Nanobody design against a Streptomyces DNA primase/polymerase domain protein

The target was a DNA primase/polymerase bifunctional N-terminal domain-containing protein from Streptomyces.

Target sequence: MNTESDRANLGWVPASGHQLRMAGVHFDAVRVDGETGRDLADLMERLTGGRPGPVIAEANGRRSTYFLVPPGSTGHRPWPREAERLTGGPGRVSYVLVPALYGWTWPLSWRCVPTPDGHLVHALLLRNALAALLATVGRAAPGTVRPFGG

Starting nanobody, numbered sequentially rather than by an antibody scheme: QVQLQESGGGLVQAGGSLRLSCTTSGFIFDILAVSWFRQAPGEEREFVGEIITSDGSTRYADSVKGRFTISRDNAKNTFYLQMNSLKTEDTAVYYCARIDYGNLRLDLSDGDGPWGQGTQVTVSS

The predicted pose of the binder on its target:
């Protein structure tokens, strides 16, 4: 049981369960499904020395990973198609389910917890990390080493 | 058919008040939020405000903050938008939308989205 329930003390993090939050207000989100999303979270943790910003994991369905980024921060560069941008704007509304820091929150959990200073995931770093991850996976498949000679 | 019905629109003078209703049919236990939008002639729908069903918390667009209030009647499947201190800029068709696990994203330009017929509010000077 986590006894430090209000460490982050952010107004948009619920006290229990899940709470719906509109993108474009306190954060935007980038969703990456499946193993790619989990690998991206691992890479971001390494690149940031353990402090990538808040990352939500979903245990069921598409097993998505949600990276919470500053509002408006994802519009400067194109993103790989593996990334779905959840943003606000004049023509659309997106919602993100946000889990509490403790208690029963399944199927959502914090892969990386938010911190009291409100630090969010750096969007350009995230975009570049994803691009690098996808390029590495495409080139480094096991068993593709060409043998010598014939 | 559509599970939402907006009502309560009409003609009102600037500075006046009006209360809109959004009545839902079907199962309400899976509604995560009810959100209000409006559309002025020739413009896209814009967000007005929301109420989160789990804890009753509300949020409003800056243009209506302090003048509009969203509430819920738990004994009825009805959500209200109370509009006070109305301005001519508030003239629009008002829509409500239910937000659930099946539609966490709304394309405001999609006429076939989770919208009802809407209710016209006209604010005269």
């Amino acid at each position: 049981m986590n006894t430090e329930s209000d460490r982050a003390n952010l107004g948009w993090v619920p006290a229990s369960g899940h709470q719906l939050r509109m993108a474009g207000v306190h954060f935007d989100a980038v969703r990456v499904d499946g193993e790619t999303g989990r690998d991206l979270a691992d890479l971001m943790e390494r690149l940031t020395g353990g402090r990538p910003g808040p990352v939500i994991a979903e245990a069921n369905g598409r097993r998505s990973t949600y990276f919470l980024v500053p509002p408006g921060s994802t519009g400067h560069r194109p993103w790989p198609r593996e990334a779905e941008r959840l943003t606000g704007g004049p023509g659309r509304v997106s919602y993100v389910l946000v889990p509490a820091l403790y208690g029963w929150t399944w199927p959502l959990s914090w892969r990386c917890v938010p911190t009291p200073d409100g630090h969010l995931v750096h969007a350009l770093l995230l975009r570049n990390a994803l691009a690098a991850l996808l390029a590495t996976v495409g080139r480094a498949a096991p068993g593709t080493v060409r043998p010598f000679g014939g | 058919q559509v599970q939402l019905q907006e009502s309560g629109g009409g003609l009102v003078q600037a500075g006046g008040s009006l209360r809109l209703s959004c009545t839902t049919s079907g199962f309400i236990f899976d509604i995560l939020a009810v959100s209000w939008f409006r559309q002025a002639p020739g413009e896209e729908r814009e967000f007005v405000g929301e109420i989160i069903t789990s804890d009753g918390s509300t949020r409003y667009a800056d243009s209506v903050k302090g003048r509009f209030t969203i509430s819920r009647d738990n004994a009825k499947n009805t959500f209200y938008l109370q509009m006070n201190s109305l301005k001519t800029e508030d003239t629009a068709v008002y829509y409500c939308a239910r937000i659930d696990y099946g539609n966490l994203r709304l394309d405001l330009s999609d006429g076939d989205g989770p919208w009802g017929q809407g209710t016209q509010v006209t604010v005269s000077s």

All structures and outcomes described here were computed, not measured.

The first mutant changed L to E at position 108 and S to N at position 109, both in CDR3, and was predicted to be strongly deleterious. Binder L108 had made a backbone hydrogen bond with target G91 and rested against G91, R92 and V93, while binder S109 only grazed G91. The mutant could not be placed reliably. Putting a charge in place of the packed leucine was the likelier cause.

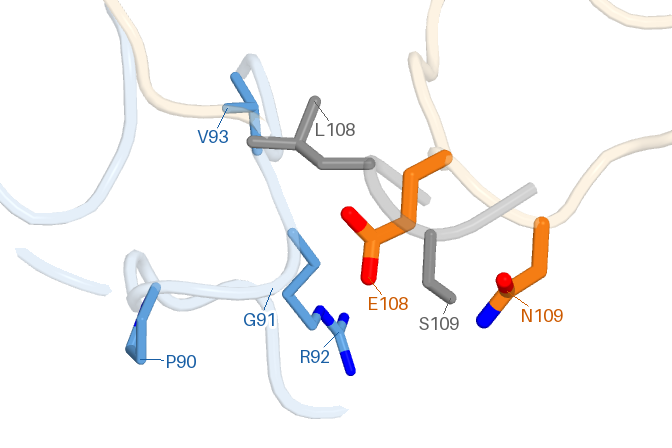
L to E at position 108 and S to N at position 109, overlaid on the parent pose, with old side chains gray, new ones orange and target P90, G91, R92 and V93 blue. These views use one predicted model apiece and draw its polar contacts as dashes; some don't hold up in repeat predictions, and the text doesn't count them.

Changing E to R at position 50 in CDR2 and I to R at position 99 in CDR3 was also predicted to be strongly deleterious. Binder E50 had hydrogen-bonded to target Y95, and binder I99 had lain against target L20 and Y95. No dependable pose emerged, perhaps because two long, positive side chains crowded the same tyrosine.

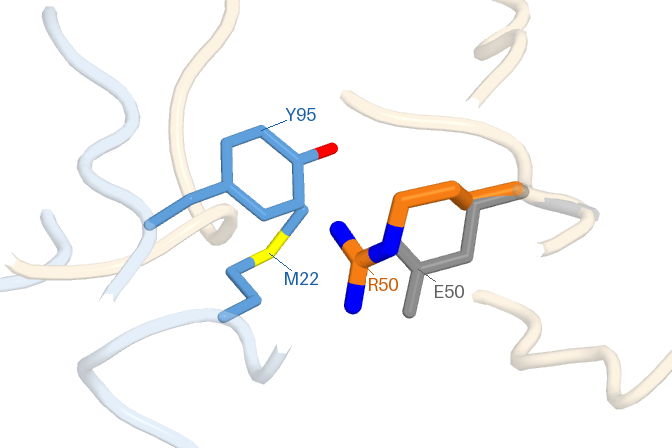
E to R at position 50, overlaid on the parent pose near target M22 and Y95.

Two CDR3 changes, R to N at position 105 and L to I at position 108, were together predicted to be deleterious. Binder R105 had formed a salt bridge with target E84 and touched L86 and S94. Asparagine cannot keep that bridge, and isoleucine may have fitted differently against target G91 to V93, but the new pose was too uncertain to tell.

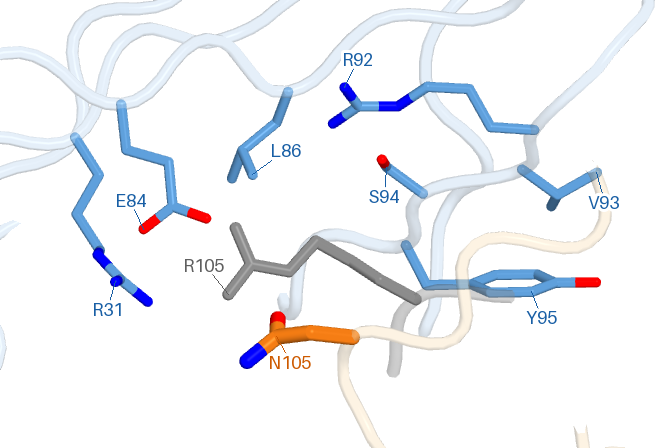
R to N at position 105, overlaid on the parent pose near target E84, L86, R92 and S94.

The next mutant paired A to L at position 33 in CDR1 with Y to R at position 101 in CDR3, and the predicted effect was deleterious. Binder A33 had scarcely reached target L20, whereas binder Y101 had leaned on target L97. Losing an aromatic ring beside that leucine may have mattered, though there was no trustworthy pose to confirm it.

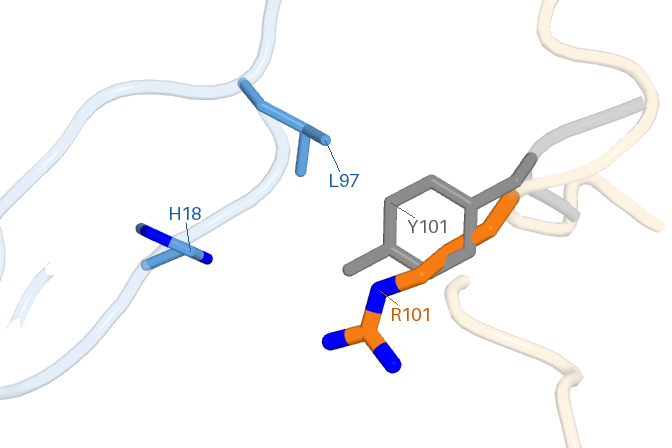
Y to R at position 101, overlaid on the parent pose near target H18 and L97.

Combining A to L at position 33 with I to L at position 99 was likewise predicted to be deleterious. Both original residues had bordered target L20, with binder I99 also meeting target Y95. The binding mode became uncertain although both side chains stayed hydrophobic, suggesting that shape mattered on this patch.

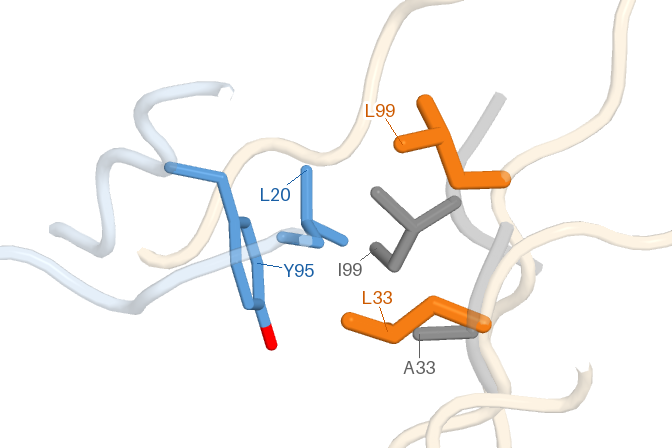
I to L at position 99 and A to L at position 33, overlaid on the parent pose near target L20 and Y95.

For L to V at position 32 in CDR1 with E to Y at position 50, the prediction was deleterious. Binder L32 had contacted target L20 and L97. Valine has less reach, and a bulky tyrosine may have disrupted the hydrogen bond from binder E50 to target Y95. With no reliable pose, neither change could be singled out.

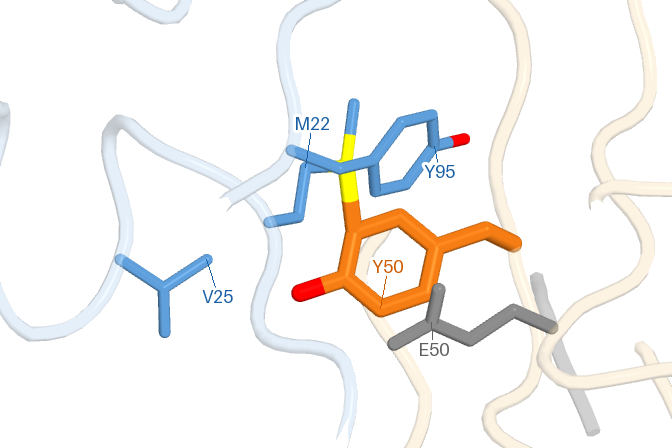
E to Y at position 50, with target M22, V25 and Y95.

A single change, I to W at position 99, was predicted to be beneficial. Where isoleucine had touched target L20 and Y95, tryptophan lay against V93 and Y95, and binder E50 now also packed against Y95. The broad ring probably covered this face of the target strand more fully. This mutant became the parent sequence.

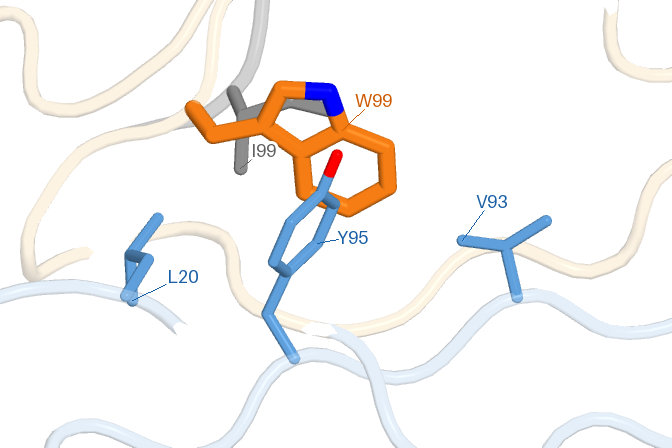
I to W at position 99, with target L20, V93 and Y95.

In CDR3, R to S at position 105 with L to I at position 106 was predicted to be neutral. Serine gave up the salt bridge to target E84 but hydrogen-bonded to S94 and the V93 backbone, and it removed a positive charge near target R92. These effects may have cancelled. Binder I106 kept the backbone bond to V93, while binder E50 lost its packing on target Y95. The parent sequence was retained.

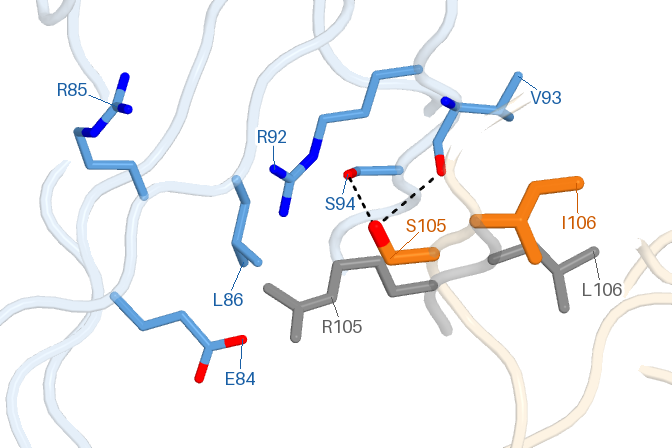
R to S at position 105 and L to I at position 106, with target E84, R92, V93 and S94.

When R to S at position 105 came with I to A at position 52 in CDR2, the pair was predicted to be strongly deleterious. Binder I52 had rested on target Q19, and the mutant had no convincing pose. Since S105 had been tolerated in the previous mutant, trimming residue 52 was the likelier cause, alone or together with the lost salt bridge.

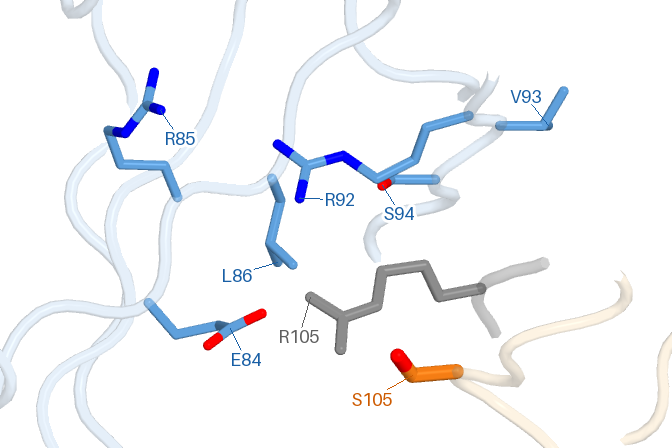
R to S at position 105, overlaid on the parent pose near target E84, R92 and S94.

On its own, L to Y at position 106 was predicted to be neutral and was not carried forward. Both residues made the same backbone hydrogen bond with target V93, so the ring apparently added nothing useful.

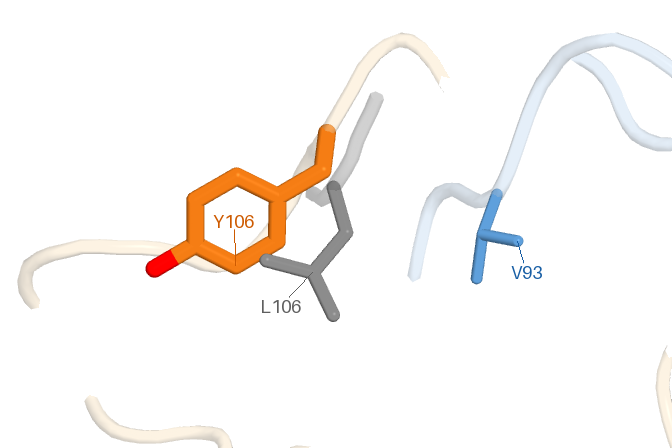
L to Y at position 106, with target V93.

A mutant with D to I at position 55 in CDR2 and L to H at position 108 was predicted to be strongly deleterious. Its placement was unresolved. Binder D55 had no stable contact in the parent sequence, so suspicion fell on the loss of leucine against target G91, R92 and V93. Every mutant that replaced L108 fared worse, although each carried a second change.

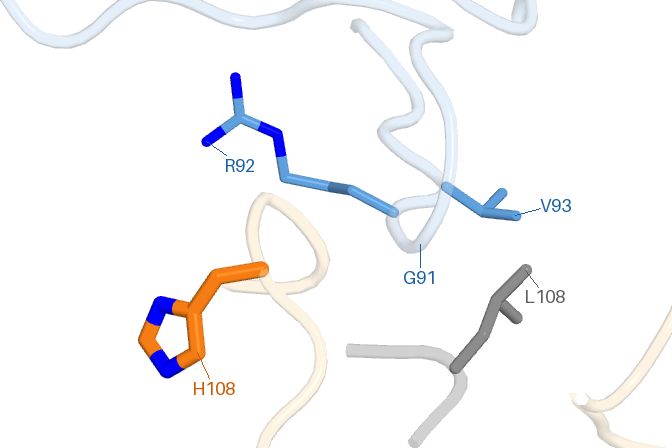
L to H at position 108, overlaid on the parent pose near target G91, R92 and V93.

Changing T to L at position 53 in CDR2 and L to D at position 106 was predicted to be beneficial, and both changes entered the parent sequence. Binder residue 53 had no lasting target contact before or after, and D106 kept the backbone bond to target V93. Binder E50 stopped packing against target Y95. The contacts did not explain the gain.

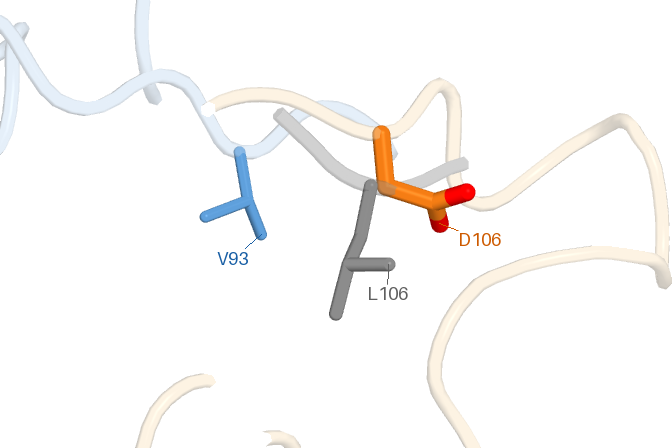
L to D at position 106, with target V93.

Next came A to L at position 33 with I to T at position 52, a pair predicted to be beneficial. Unlike the small alanine, binder L33 packed against both target L20 and Y95. Binder T52 kept the contact with target Q19 but gave up L20, and binder Y101 gained a hydrogen bond to target H18. L33 had appeared in two deleterious mutants, so its value may have depended on neighbours such as W99 or the smaller T52. Both changes were kept.

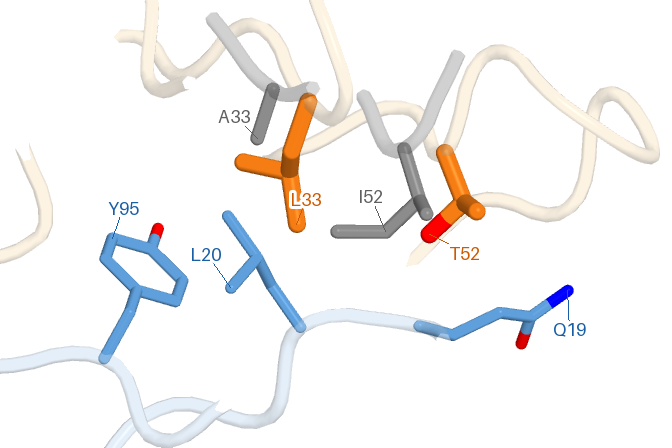
I to T at position 52 and A to L at position 33, with target Q19, L20 and Y95.

The reversion D to L at position 106 was predicted to be strongly deleterious. The binder shifted, and residue 106 lost its backbone bond to target V93, only brushing Y66, S94 and L97. Binder T52 and D55 lost hold of target Q19, as did binder Y101 of target H18. This isolated aspartate as important in this parent sequence, perhaps because it favored the loop shape needed to pair with the target strand, although leucine had made that bond in earlier designs.

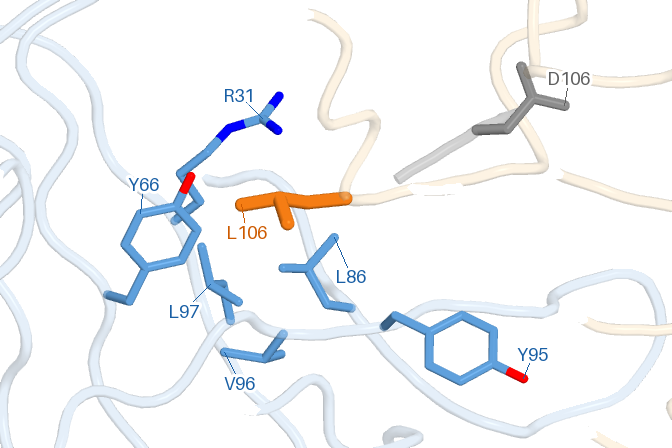
D to L at position 106, with the parent overlaid on the mutant pose near target Y66, Y95 and L97.

Together, W to F at position 99 and D to Q at position 107 in CDR3 were predicted to be strongly deleterious. Phenylalanine met target L20 and Y95 instead of V93 and Y95, and binder residue 107 moved from skimming target G91 to skimming L86, V93 and S94. In the shifted pose, binder L104 lost its backbone bond to target Y95, and binder R105 lost target E84 and S94. New contacts from binder E44 to target G91 and binder L104 to target L97 evidently did not compensate. Either change could have displaced the loop.

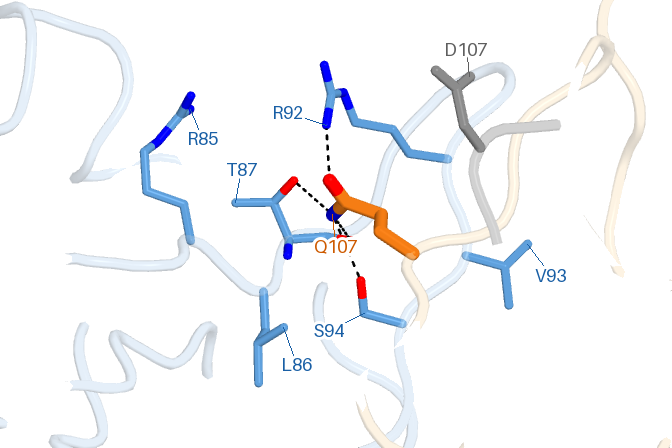
D to Q at position 107, with the parent overlaid on the mutant pose near target L86, V93 and S94.

The change D to Q at position 106 was predicted to be deleterious. The backbone bond to target V93 gave way to a faint contact, and binder D55 lost its hydrogen bond to target Q19. Polarity alone seemed insufficient, pointing to aspartate's charge or shorter length.

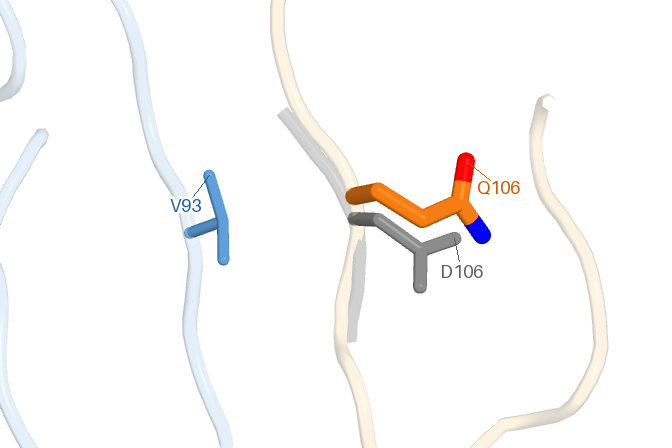
D to Q at position 106, with target V93.

The best design carried A to L at position 33, I to T at position 52, T to L at position 53, I to W at position 99 and L to D at position 106. It was predicted to be far better than the starting nanobody, with a confidently modelled interface.

Final sequence: QVQLQESGGGLVQAGGSLRLSCTTSGFIFDILLVSWFRQAPGEEREFVGEITLSDGSTRYADSVKGRFTISRDNAKNTFYLQMNSLKTEDTAVYYCARWDYGNLRDDLSDGDGPWGQGTQVTVSS

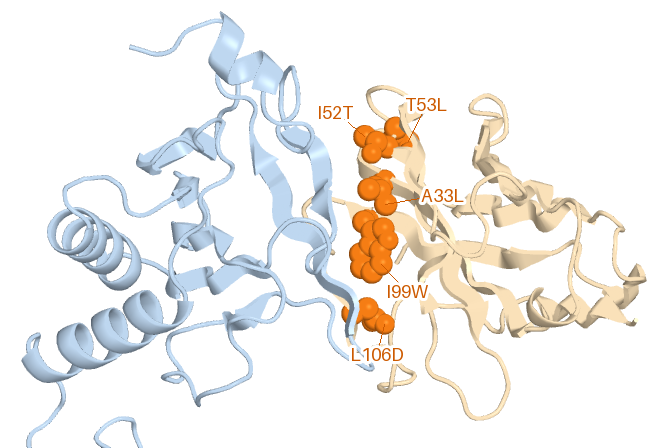
The final complex, with the target pale blue, the binder pale orange and side chains that differ from the start as orange spheres.

Overall, the predictions favored a CDR3 that paired along the target, with backbone hydrogen bonds from binder L104, D106 and L108 to target Y95, V93 and G91. They preferred aspartate at 106, leucine at 108 and a large aromatic tryptophan at 99 over target V93 and Y95. Binder R105 bridged to target E84, though hydrogen-bonding serine was tolerated in one pairing. Around this core, the favored design set hydrophobic L32 and L33 against target L20, acidic E50 against target Y95, aromatic Y101 against target H18 and L97, and small polar T52, S54 and D55 around target Q19.

The predictions disfavored replacing binder D106 with leucine or glutamine. On the weaker evidence of paired changes, they also argued against replacing L108 or Y101, putting arginine or tyrosine at 50, using a smaller or charged residue at 99, and cutting residue 52 back to alanine.